The target is dCMP deaminase from Bdelloidea.

Target sequence: MNGQFHDVSFKPIPQGIPFDDYKPPNWDEFFMLKVYLTAKKSKDPRTKIGAVLVRDRRDLISGYNGIPEGVRDLTNRFERPTKYMFFEHAERNAIFTAARHGIRTEGATLYVQALPCVDCARAIIQSGIKKIYVHEQFYKLSTTIKREKWLGHDDITMQMFDEANVELVMLNLPNLKVDAYLDGLVYHLGS

Starting minibinder sequence: RMRFVDYSPDAAKAFASFQAFYRERLLSLGEREGLSEEEVQRFFDRYLGPNGSMEFVARSPDENR

Predicted structure:
Amino acid sequence: MNGQFHDVSFKPIPQGIPFDDYKPPNWDEFFMLKVYLTAKKSKDPRTKIGAVLVRDRRDLISGYNGIPEGVRDLTNRFERPTKYMFFEHAERNAIFTAARHGIRTEGATLYVQALPCVDCARAIIQSGIKKIYVHEQFYKLSTTIKREKWLGHDDITMQMFDEANVELVMLNLPNLKVDAYLDGLVYHLGS
Amino acid sequence: RMRFVDYSPDAAKAFASFQAFYRERLLSLGEREGLSEEEVQRFFDRYLGPNGSMEFVARSPDENR
Repeated sequence: MNGQFHDVSFKPIPQGIPFDDYKPPNWDEFFMLKVYLTAKKSKDPRTKIGAVLVRDRRDLISGYNGIPEGVRDLTNRFERPTKYMFFEHAERNAIFTAARHGIRTEGATLYVQALPCVDCARAIIQSGIKKIYVHEQFYKLSTTIKREKWLGHDDITMQMFDEANVELVMLNLPNLKVDAYLDGLVYHLGS
Repeated sequence: RMRFVDYSPDAAKAFASFQAFYRERLLSLGEREGLSEEEVQRFFDRYLGPNGSMEFVARSPDENR
């Protein structure tokens, strides 16, 4: 009964949404986003960690936790406790990758998810890195859930940074929306 | 030298929460690792206590863009 012919039209072009209230991430959010992107490369089935070296608002190099390049990814090397003998930390991987590529680390800033362990703290100091930015939300989550790495060594790391004049910054970033892969689970931070 | 940088709407509450969280962690780890209560208190006072070296910095949500 409705015999009128409607205009034969193309499928509607998707409508964009206004973004006049959009704000780009601040620089701390921006580099922390890069840390979480880098962490996704980790093959660790439990905990994925990233680290990004920065100078003058330019990312220099990144690293993630994993078995060293050329060392075989055998299944038993991903399981505790053997994993702890084979996995290199994100911070040290970033530092040594910079060394391999002739990237100067003196005076650089490191963004990382958690407070570095004592081994990474020593490497950070000896590489001349001057500032460490830690994602406070991840640090709180990880120290609440995992206890094996934090047998009181946080105070030693903080003491070494204090004595060596390495600035430690705990960044509280409530609007940073990222996925944290921690102890076999994924946590949606900032949602 | 040590800073807590906060972009939240209630930065003072965020810092207080961090101080309480870290103190609880130190006390728990001290008991497990055999640290005296005095040693734990000295560490807290050095960094997070009233005269501690950790500087609190509040930033607006739009700052550092």

All structures and outcomes described here are computational predictions, and none rests on a measurement of binding.

## Variant 1: N64T

With N64T, predicted binding is weaker, and the starting sequence remains the working design. Binder Asn64, in the C-terminal loop, rests against target Trp27, and their backbones share a hydrogen bond. The threonine variant cannot be placed reliably on the target, so its contacts are unknown. A β-branched side chain may suit this loop's conformation poorly.

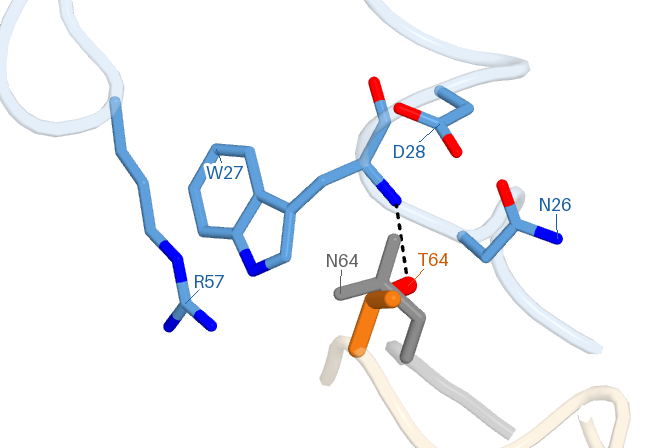
N64T near target Asn26, Trp27 and Asp28, with the old side chain in gray, the new one in orange and target residues in blue. Throughout, dashed lines are the polar contacts of just the one model drawn; the text follows the consensus of the predictions, so the two can differ.

## Variant 2: M2E

M2E scores far below the working design and is set aside. Met2, on the binder's first strand, lies against the hydrophobic target residues Met158 and Leu168. The modelled arrangement with glutamate is uncertain, but the cost of burying a charge in this nonpolar patch is a likely explanation.

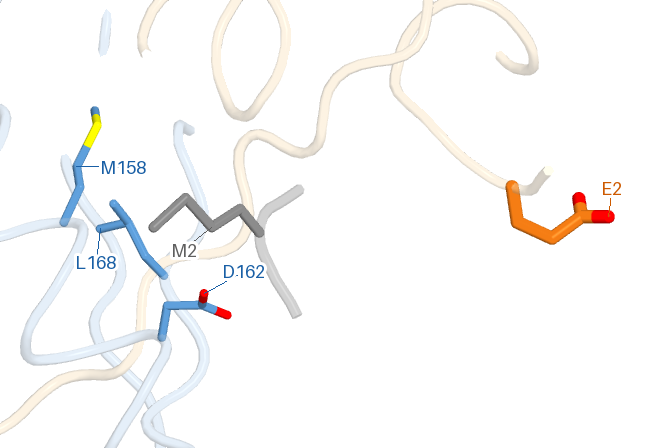
M2E, overlaid on the earlier design's pose, near target Met158, Asp162 and Leu168.

## Variant 3: Y22I

Y22I is predicted to be harmless, though it brings no gain and is not kept. Tyr22, in the binder's first helix, contacts target Tyr139 and Met158, whereas the shorter isoleucine only grazes Tyr139. Other contacts also lapse, including the hydrogen bond from binder Ser17 to target Lys140, while binder Glu33 meets target Trp150 and may partly compensate.

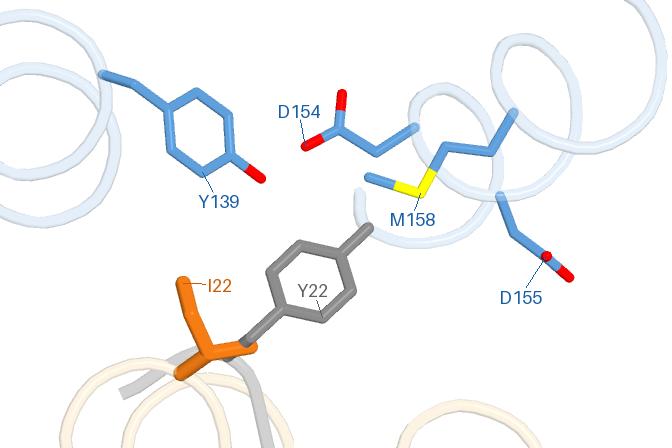
Y22I among target Tyr139, Asp154, Asp155 and Met158.

## Variant 4: F43R

Predicted binding is stronger with F43R, which enters the working design. In the binder's second helix, Phe43 lies against target Asp155 and Met158. Arginine keeps only the Asp155 contact, but its positive charge probably suits that acidic neighbour better than an aromatic ring does. Changes in the first helix may contribute too: binder Arg25 gains contact with target Trp150, and binder Arg32 forms hydrogen bonds to the target backbone at Arg147 and Trp150.

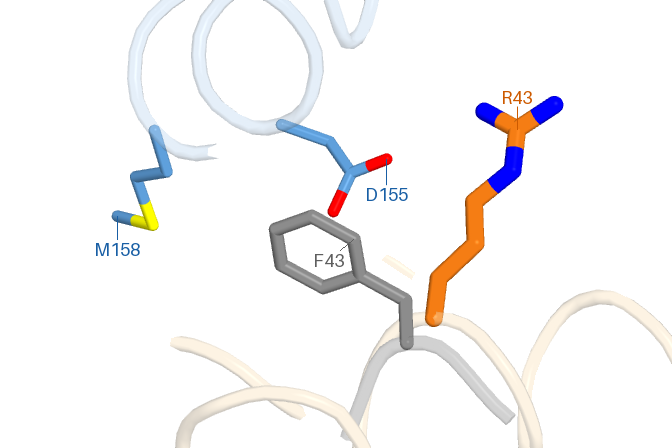
F43R beside target Asp155 and Met158.

## Variant 5: F21P

F21P is predicted to be very harmful, so Phe21 stays. This ring on the binder's first helix leans on target Lys140, while proline scarcely reaches Lys140 or Thr143. Proline also lacks the amide hydrogen needed for helical hydrogen bonding and may distort the helix. Contacts shift well beyond the site, and binder Leu29 and Arg46 lose their respective target partners, Leu151 and Asp155.

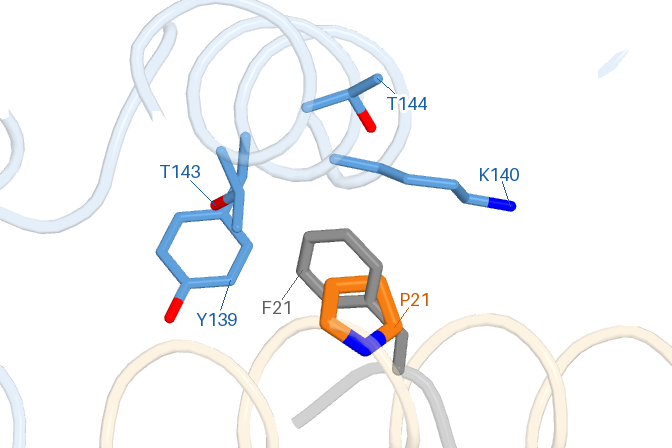
F21P with target Tyr139, Lys140, Thr143 and Thr144.

## Variant 6: E63N

E63N scores level with the working design and is not adopted. Glutamate and asparagine alike only brush target Asn26 from the binder's C-terminal loop, which suggests that charge matters little at this position.

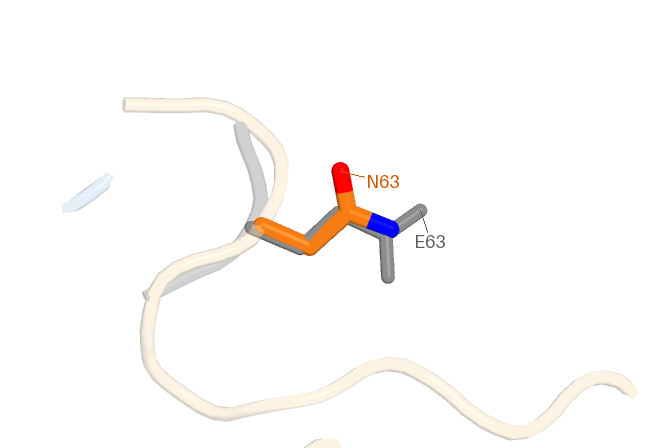
E63N, with no target residue near enough to be drawn.

## Variant 7: E24D

E24D leaves predicted binding essentially unchanged, and Glu24 is retained. From the binder's first helix, glutamate forms a salt bridge with target Arg147, whereas the shorter aspartate makes no consistent contact. The bridge appears to be worth little, perhaps because water competes for both charges.

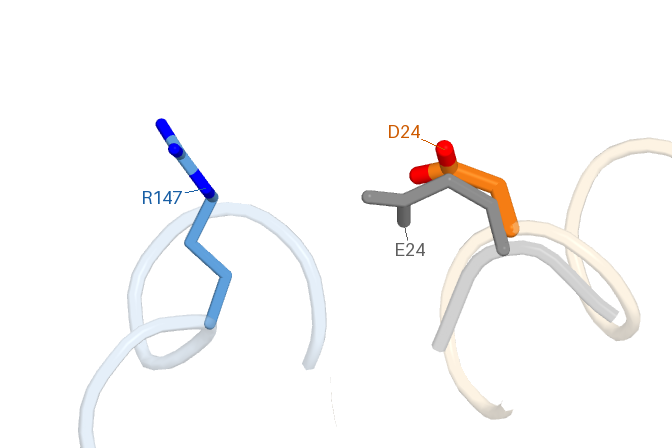
E24D near target Arg147.

## Variant 8: F18M

The F18M variant scores below the working design and is dropped. Phe18, in the binder's first helix, sits among target Glu136, Tyr139, Lys140 and Met170, of which methionine keeps only Glu136. Neighbouring binder Ser17 also loses its hydrogen bond to target Lys140. A broad, rigid ring seems to fill this site better than a flexible chain.

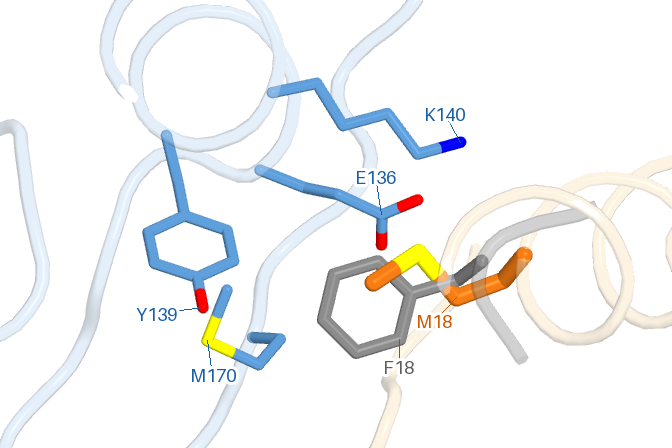
F18M among target Glu136, Tyr139, Lys140 and Met170.

## Variant 9: S28E

S28E is predicted to be helpful and is carried forward. Ser28, further along the binder's first helix, hardly reaches target Arg147. Glutamate forms a salt bridge with it and also lies against target Leu151. Either charge or added length could account for the gain, as could the accompanying rearrangement, in which binder Arg25 takes over from Arg32 in hydrogen bonding to the backbone of target Arg147.

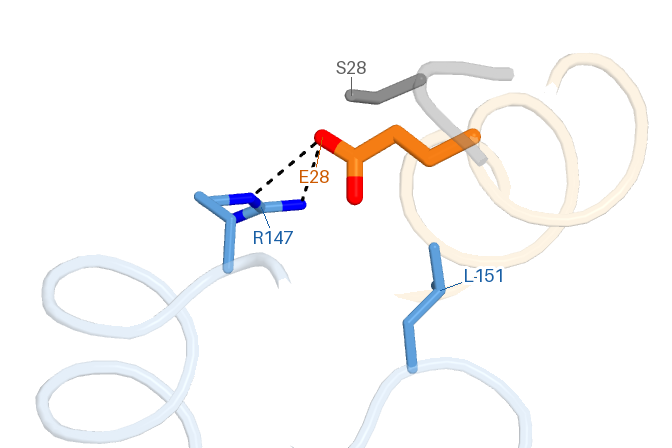
S28E beside target Arg147 and Leu151.

## Variant 10: E28R+S53K

Together, E28R+S53K score above the working design, and both are adopted. Binder Arg28 preserves the contact with target Leu151 and pairs with target Glu148, although it brings a positive charge close to target Arg147. In a binder loop, Ser53 has no lasting target contact, whereas Lys53 lies against target Asp162 and forms a salt bridge with it. Binder Met54 also gains contact with target Met170. Since neither replacement is tested alone, the gain cannot be assigned to either.

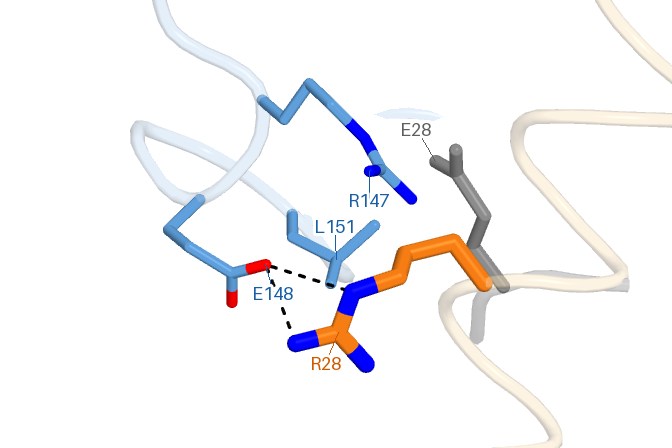
The E28R replacement with target Arg147, Glu148 and Leu151.

## Variant 11: D6S

D6S strengthens predicted binding and joins the working design. On the binder's first strand, both aspartate and serine touch target Asn172 and hydrogen bond to it, so the contacts do not explain the gain. One possibility is that a neutral side chain makes the same bond while shedding water more easily.

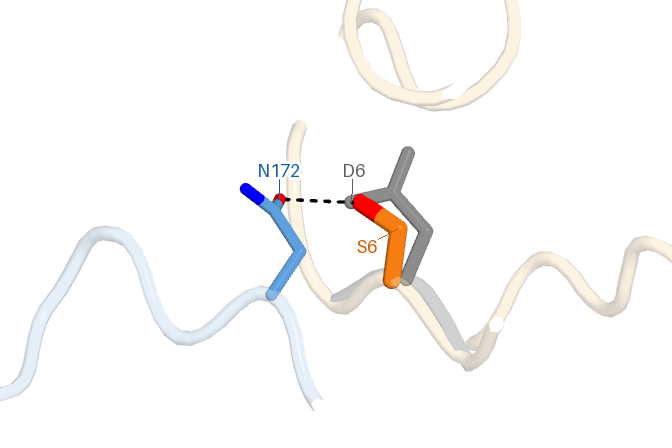
D6S beside target Asn172.

## Variant 12: R28M

R28M is predicted to be neutral, and Arg28 remains. Methionine keeps the contact with target Leu151 and settles against target Arg147 without charge repulsion. Binder Glu24 pairs with that arginine, but binder Arg25 loses a hydrogen bond to the backbone of target Lys149. Glutamate, arginine and methionine at binder position 28 all reach target Leu151, which serine does not, so length may matter more here than charge.

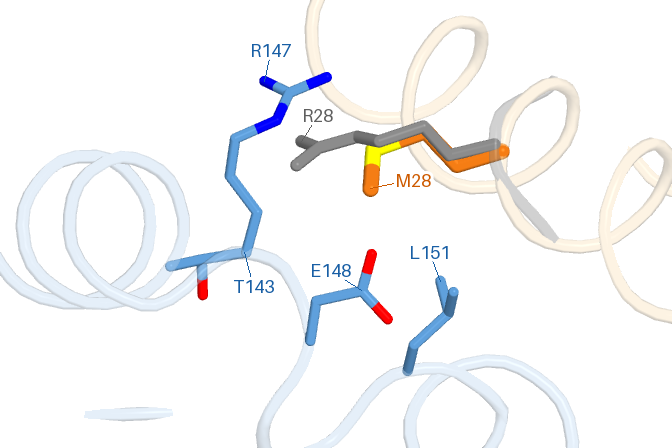
R28M among target Thr143, Arg147, Glu148 and Leu151.

## Variant 13: R65Q

Predicted binding is about the same with R65Q, which is not taken forward. The binder's terminal Arg65 lies along target Lys23 and Asn26 and hydrogen bonds to the backbone of target Pro24. With glutamine, these contacts give way to a hydrogen bond from its backbone to target Trp27, suggesting that the terminus can rearrange at little cost.

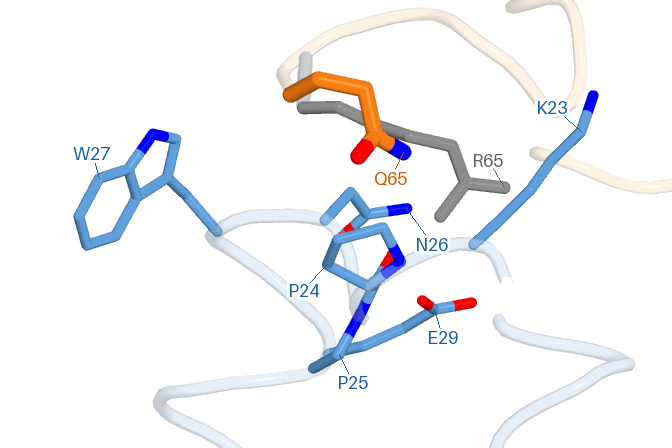
R65Q near target Lys23, Pro24, Asn26 and Trp27.

## Variant 14: R65Y

R65Y scores on a par with the working design, so Arg65 is kept. Tyrosine preserves the arginine's contacts and adds one with target Pro25, while the backbone of binder Pro61 gains a hydrogen bond to target Lys23. These additions bring no clear benefit, consistent with a terminal side chain that contributes little.

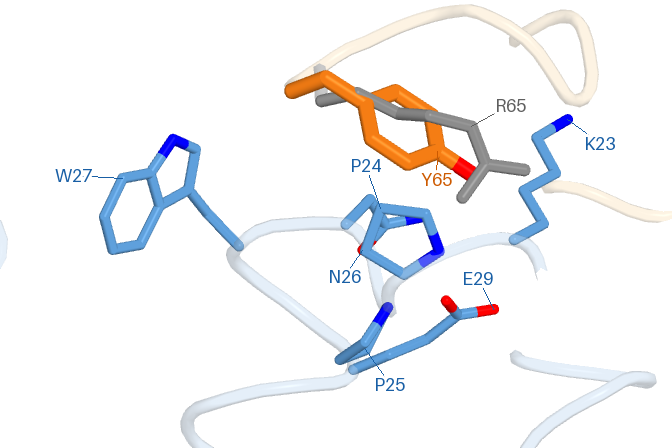
R65Y near target Lys23, Pro24, Pro25 and Asn26.

## Variant 15: M54Y

M54Y makes no appreciable difference to predicted binding and is left out. Met54, in a binder loop, touches target Met170, and the larger tyrosine extends to target Met158 as well. Elsewhere, target Asp155 gains a hydrogen bond from binder Tyr47 but loses its salt bridge with binder Arg43, so gains and losses may cancel.

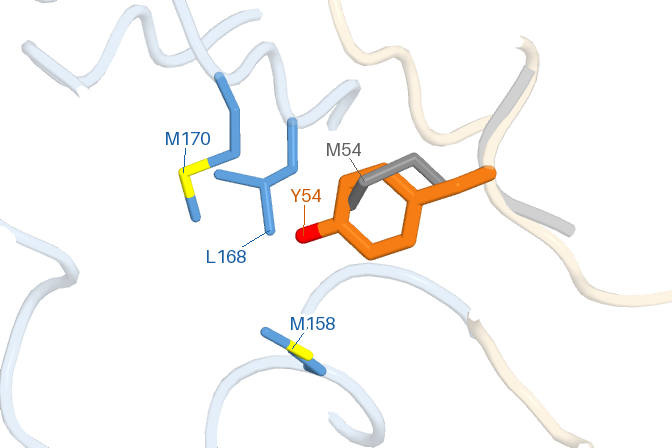
M54Y with target Met158, Leu168 and Met170.

## The resulting design

The best design of the series is variant 11, which carries D6S+S28R+F43R+S53K relative to the start and scores far above it, with a confidently predicted interface.

Final sequence: RMRFVSYSPDAAKAFASFQAFYRERLLRLGEREGLSEEEVQRRFDRYLGPNGKMEFVARSPDENR

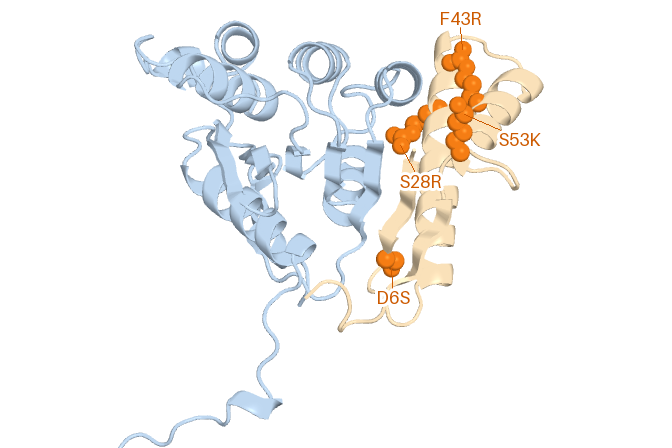
The whole final complex, with the target in pale blue, the binder in pale orange and side chains that differ from the start as orange spheres.

The predictions favour a binder whose first strand pairs, backbone to backbone, with the target strand from Leu168 to Asn172, supported by hydrophobic side chains. Binder Met2 covers target Met158, while the aromatic Phe18 and Phe21 of the binder meet the target helix around Tyr139 and Lys140. Among polar residues, serine is preferred to aspartate at binder position 6, and asparagine to threonine at position 64, beside target Trp27.

Around this core, the favoured designs place long, basic side chains opposite the target's acids: binder Arg25 faces Asp154, Arg43 and Arg46 face Asp155, and Lys53 faces Asp162, although only Arg43 is tested in isolation. Binder position 28 appears to need enough length to reach target Leu151, while positions 22, 24, 54, 63 and 65 tolerate the replacements tried. The predictions argue most strongly against an acidic residue at binder position 2 and a proline at position 21, and also against giving up the ring at position 18 or placing threonine at position 64.